# Reshaping a nanobody against a Pseudomonas DUF1652 protein

Our starting design was a 120-residue nanobody, modelled against a DUF1652 domain-containing protein from Pseudomonas.

The target: MSVPFLSTLEIRNLIERALLPDLCTCECTDGRTLDLTLQKLDDPAQKVVLNGIPLESLQSSRAIANLIGEARYLLVQGTTQRHRVSG

The starting nanobody: QVQLQESGGGSVQAGGSLRLSCVASGSGLNTNIMDWYRQAPGKQRELVAGITSFGGTRYGDFVKGRFTISRDNAKNTVYLQMDSLKPEDTAVYYCAAIPLSPGGPPPKYWGHGTQVTVSS

This is the structural model for those sequences.
């Protein structure tokens, strides 16, 4: 078990800044896990929510970059899903 | 390439529970986004739940807290715990895996599906 090199605030800031211009909000209410919301700036229907990401898994720049890549992929895929309405 | 096998489907009365399993081979859960989708007759396939390689979860709006996705890395298995089942949940449920890597659009691999039938 490694000692954390980044604080919760530092991890939040890195993720939120890296996802600009898309709007990312990270919350950590339990001190152990991160909840992430990512929205397209120009289309609020294009939105991804990821819950329960362990902070201890985000203690390297590679791990944070991988999370960012996953979030961006899901944002594009999620918008395709949300255009399906009953008719 | 990734191969996926779903199990745990079946028939249950409304209000009941089922636990679906998806066993992955060729690629571990730690390197893939793993999703559950469902498709009812005459409808398009829709997301039920997803779990990222780092454990982030997401759910379709219709789930409303009734389903839980989880993983067991030692068994290369992802689970969908389905509680408070409704007849509207009747569908074929599919496991999907997305091995994200730099350098191009990721492939998406699908299982064969498992039938869930919820009777009133």
């Amino acid at each position: 078990m490694s000692v954390p090199f980044l604080s919760t605030l530092e991890i939040r800031n890195l993720i939120e800044r890296a996802l600009l211009p898309d709007l990312c909000t990270c919350e950590c209410t339990d001190g152990r896990t991160l909840d992430l919301t990512l929205q397209k700036l120009d289309d609020p229907a294009q939105k991804v929510v990821l819950n329960g990401i362990p902070l201890e898994s985000l203690q390297s720049s590679r791990a944070i970059a991988n999370l960012i890549g996953e979030a961006r992929y899901l944002l594009v895929q999620g918008t395709t899903q949300r255009h399906r309405v009953s008719g | 390439q990734v191969q996926l096998q779903e199990s745990g489907g079946g028939s249950v009365q409304a209000g009941g529970s089922l636990r679906l399993s998806c066993v992955a081979s060729g690629s571990g859960l730690n390197t893939n986004i793993m999703d559950w989708y469902r498709q009812a007759p005459g409808k398009q396939r829709e997301l039920v739940a997803g779990i990222t390689s780092f454990g982030g979860t997401r759910y379709g709006d219709f789930v409303k807290g009734r389903f839980t996705i989880s993983r067991d890395n030692a068994k290369n298995t992802v689970y969908l715990q389905m509680d408070s089942l409704k007849p509207e949940d009747t569908a074929v449920y599919y496991c999907a895996a997305i091995p994200l890597s730099p350098g191009g659009p990721p492939p998406k691999y699908w299982g064969h599906g498992t039938q869930v039938t919820v009777s009133s």

Numbering runs sequentially along each chain, without an antibody scheme. All the structures and effects on binding came from calculation rather than experiment.

The nanobody sat across a helix and a neighbouring strand. In CDR2, S53 hydrogen-bonded to the target's helical E70, and T57 to the backbone of its strand residue N51, with T52, F54 and R58 packed nearby. CDR1's I33 and CDR3's I98, L100 and P106 gathered around target Y73. Framework residues Y37 and Q44 hydrogen-bonded to target Q77 and R84.

## G103→S

We began in CDR3, where G103 made no steady contact with the target. Serine left predicted affinity about the same. It found no partner either, and although binder F54 picked up target L67 and E70, we kept the starting design.

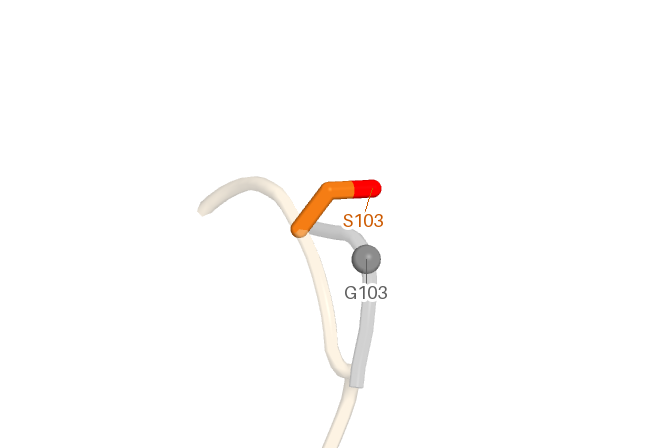
G103→S, with no target residue near enough to draw; close-ups show old side chains in gray, new ones in orange and target residues in blue. Dashes in these pictures mark polar contacts in a single prediction; a bond that most other predictions lack is treated as absent in the text.

## L100→F

Also in CDR3, L100 rested against target E70 and Y73. Phenylalanine was predicted to strengthen binding, and this variant became the current lead. The ring met target G69 and Y73, perhaps profiting from the flat patch that a glycine leaves on a helix.

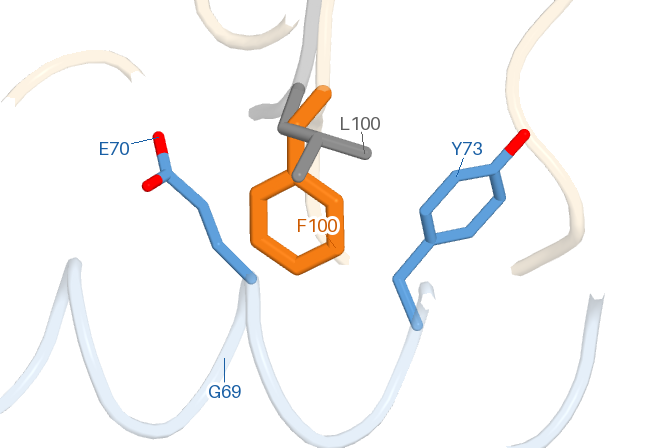
L100→F beside target G69, E70 and Y73.

## S53→Q

CDR2's S53 held target E70 through hydrogen bonds from both backbone and side chain. With glutamine, predicted affinity was far lower, and no reliable pose emerged. The longer side chain probably could not reproduce serine's close-range geometry.

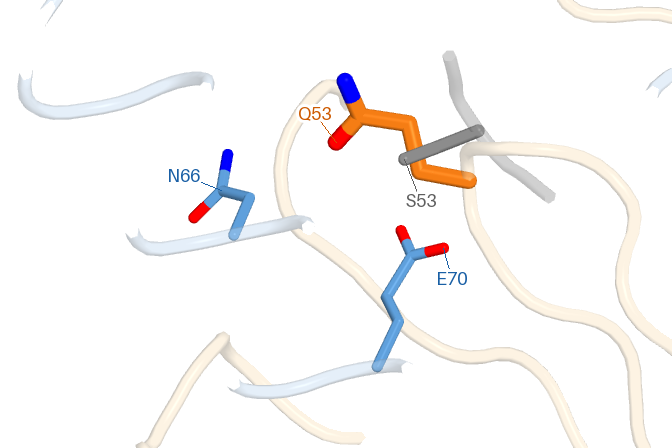
S53→Q with target N66 and E70.

## G56→L

G56, in the same loop, only grazed target L50, N51 and I53. The leucine variant was expected to be a much weaker binder. It had no convincing placement, suggesting that the loop needed glycine's small size or backbone freedom here.

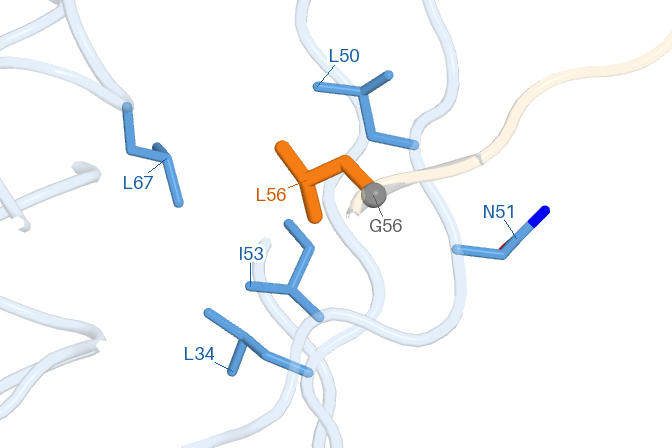
G56→L, laid onto the earlier pose, among target L34, L50, N51, I53 and L67.

## F54→V

In the current lead, CDR2's F54 leaned on target N66. Valine was expected to enhance affinity, and we carried it forward. It nestled among target I53, L58, A63 and L67, while binder T52 gained packing against target E70. A compact branched group apparently fitted this hydrophobic hollow better than a ring.

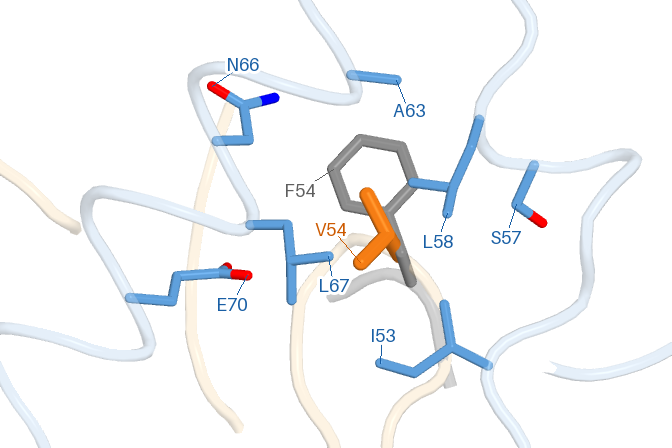
F54→V amid target I53, L58, A63, N66 and L67.

## T31→K

Over in CDR1, T31 brushed target N66 and E70. Lysine made little difference to predicted binding. Despite the nearby glutamate, it formed no lasting contact, and threonine stayed.

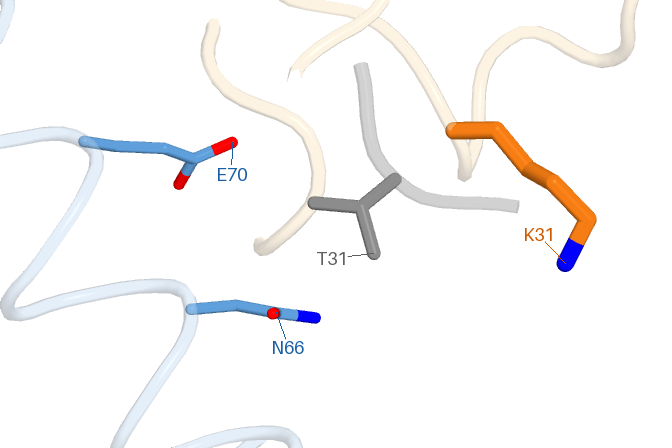
T31→K near target N66 and E70.

## I33→P

CDR1's I33 spanned target E70, Y73 and L74. Proline was predicted to destabilize the complex. It retained only E70, and binder T52 lost its own packing on that residue. Proline likely lacked the reach to cover the helix's hydrophobic face.

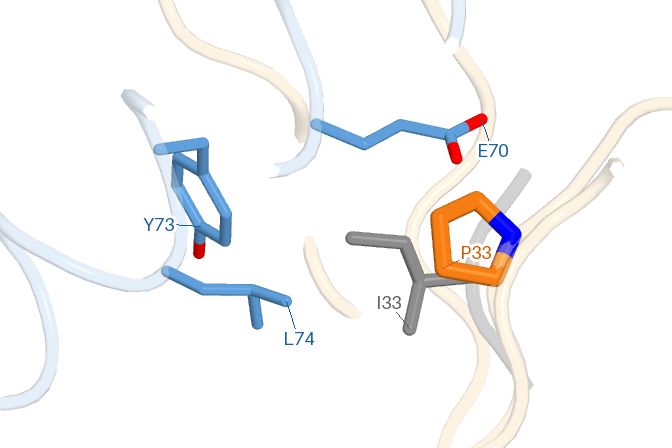
I33→P facing target E70, Y73 and L74.

## T52→H

CDR2's T52 lay between target L50 and E70. Histidine was predicted to weaken binding sharply. The pose became uncertain, plausibly because a rigid, polar ring did not fit between strand and helix.

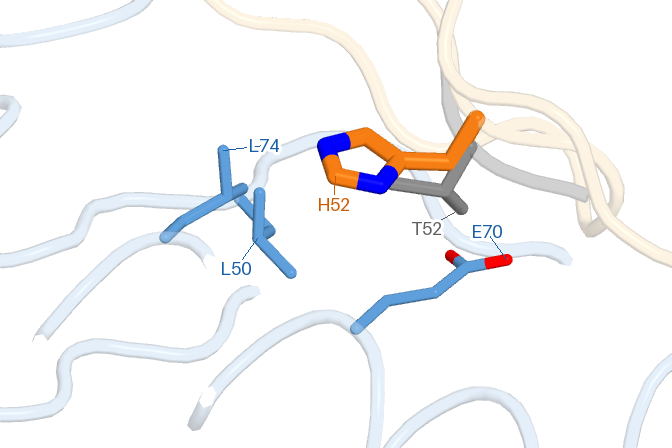
T52→H with target L50, E70 and L74.

## T31→I

We returned to T31 and its faint contact with target N66 and E70. With isoleucine, predicted affinity hardly moved, and the current lead stood. The new residue had no steady partner. Elsewhere, binder N32 packed against target E70 and T52 hydrogen-bonded to it, while F100 lost target G69 and Y73, changes that may have cancelled.

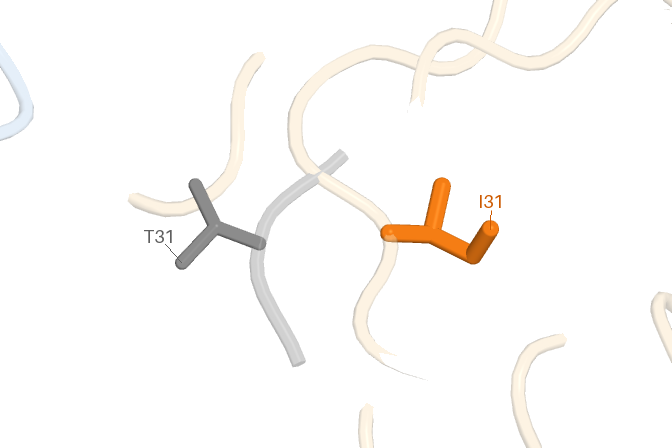
T31→I, with the old binder laid onto the new pose and no target residue close enough to draw.

## T52→I

Next came another swap at T52, still lodged between target L50 and E70. The isoleucine variant was expected to be a stronger binder and took over as the current lead. Its packing centred on L50. Isoleucine keeps threonine's branching without the hydroxyl, which may suit a leucine neighbour better than either threonine or histidine does.

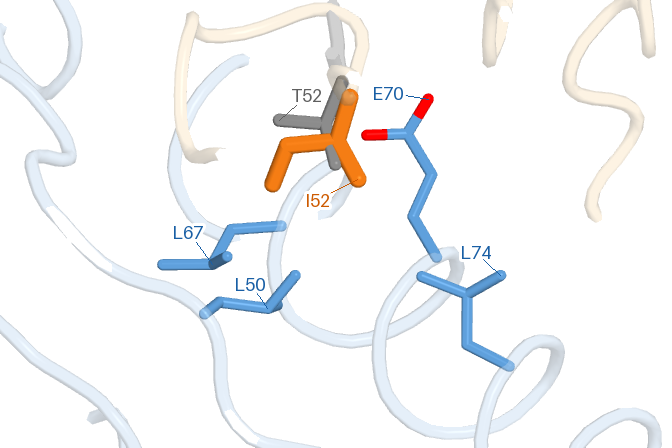
T52→I among target L50, L67, E70 and L74.

## G104→R

G104, in CDR3, had no regular partner on the target. Arginine was predicted to leave binding essentially unchanged. Even this long side chain established no contact, so we kept glycine.

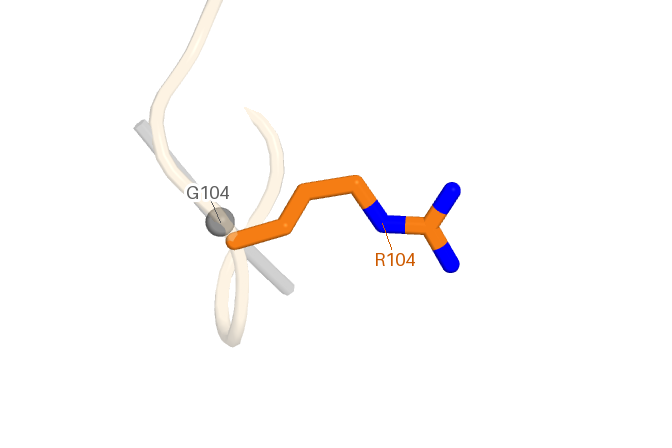
G104→R, with no target residue within drawing range.

## G55→L

Back in CDR2, G55 skimmed target G52 and P54. Leucine was expected to reduce affinity drastically, and no dependable pose was found. As at binder position 56, added bulk may have crowded the interface or distorted the turn.

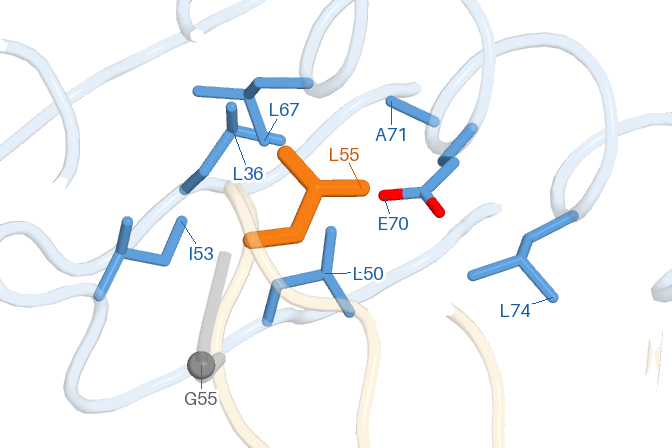
G55→L, laid onto the earlier pose, near target L50, I53, L67, E70 and L74.

## T31→I/G103→S/G104→R

This variant combined three swaps at binder positions that now had no steady target contact. Predicted affinity was lower, although each had been about neutral when tried alone. None of the new residues engaged the target. Binder N32 gained packing on target E70, while F100 lost target G69 and E70. F100 had also lost contacts with T31→I alone, so this does not fully explain the drop.

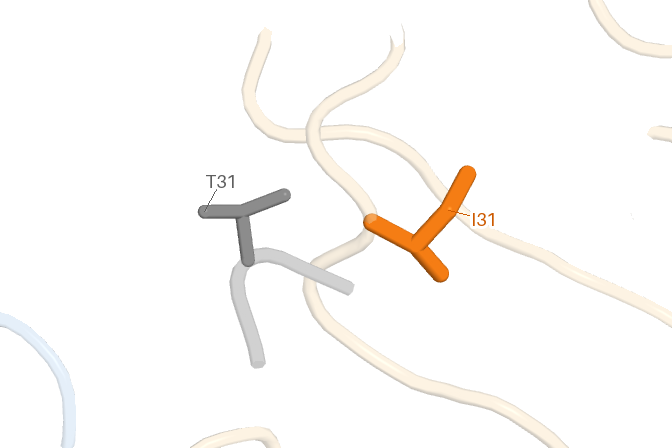
T31→I within the combined variant, with no target residue near enough to show.

## R58→K

At the end of CDR2, R58 lay across target L50 and L74. Lysine was predicted to destabilize the complex severely. It only grazed those leucines and target V48 and V49. Since the charge was preserved, arginine's length and broad, flat tip were probably what mattered.

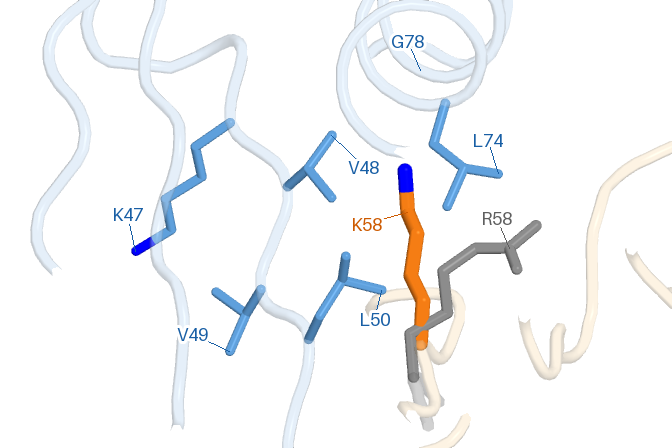
R58→K beside target V48, V49, L50 and L74.

## P99→V/F100→L/P107→E

These swaps all fell in CDR3, where F100 now touched target G69 and E70 and neither proline had a steady contact. Together they were predicted to strengthen binding, giving us a new current lead.

The restored L100 packed against target E70 and Y73, and binder N32 gained both packing and a hydrogen bond to that glutamate. V99 and E107 made no steady contact. Replacing the prolines may have let the loop settle differently, but no single swap can take the credit, especially as phenylalanine had earlier outperformed leucine.

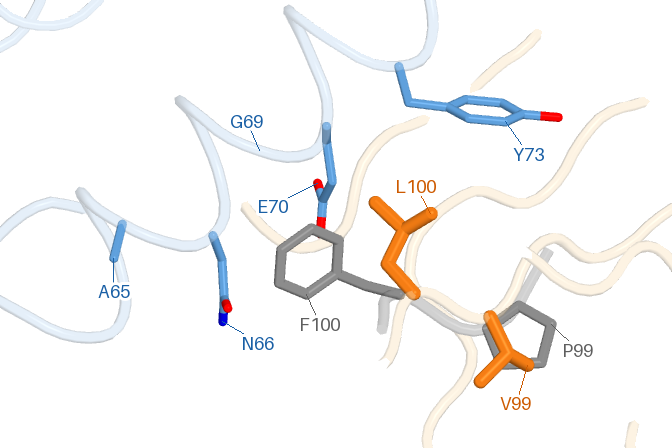
F100→L and P99→V near target A65, N66, G69, E70 and Y73.

## G103→S with the altered CDR3

G103 still had no steady target contact in the altered loop. Serine again left predicted affinity much as it was. It too lacked a partner, and glycine remained.

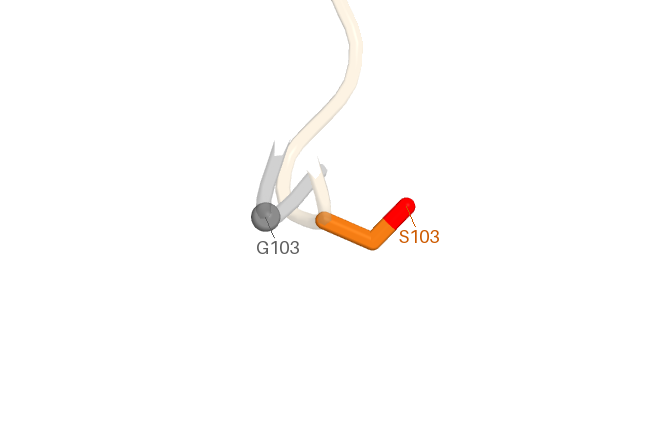
G103→S in the altered loop, with no target residue close enough to draw.

## The resulting design

The best design overall carried T52→I/F54→V/P99→V/P107→E, with position 100 back at leucine. It was expected to be a far stronger binder than the start, and its interface was modelled with confidence. The initial framework hydrogen bonds were no longer among its contacts.

Its sequence: QVQLQESGGGSVQAGGSLRLSCVASGSGLNTNIMDWYRQAPGKQRELVAGIISVGGTRYGDFVKGRFTISRDNAKNTVYLQMDSLKPEDTAVYYCAAIVLSPGGPPEKYWGHGTQVTVSS

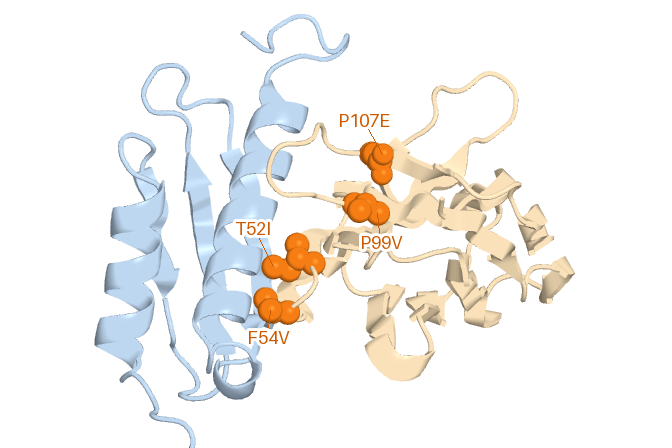
The final complex, with the target pale blue, the binder pale orange and side chains that differ from the start as orange spheres.

## What this target wants

The predictions favored a close-fitting CDR2 between the target's strand and helix. Target E70 was the polar anchor, hydrogen-bonded by the binder's short S53 and by N32, while binder T57 paired with the backbone of target N51.

Around those bonds, they favored branched hydrophobic side chains: isoleucine at binder position 52 against target L50, valine at 54 beside target L58 and A63, and isoleucine at 33 over target Y73 and L74. Position 58 preferred arginine, lying across target L50 and L74. Binder I98, L100 and P106 completed the packing on target Y73, with leucine or phenylalanine workable at 100 depending on the surrounding design.

The predictions argued against bulk at the binder's glycines 55 and 56, histidine at 52, glutamine at 53, proline at 33 and lysine at 58. Binder positions 31, 103 and 104 tolerated single swaps without benefit, but combining individually neutral swaps there lowered predicted affinity.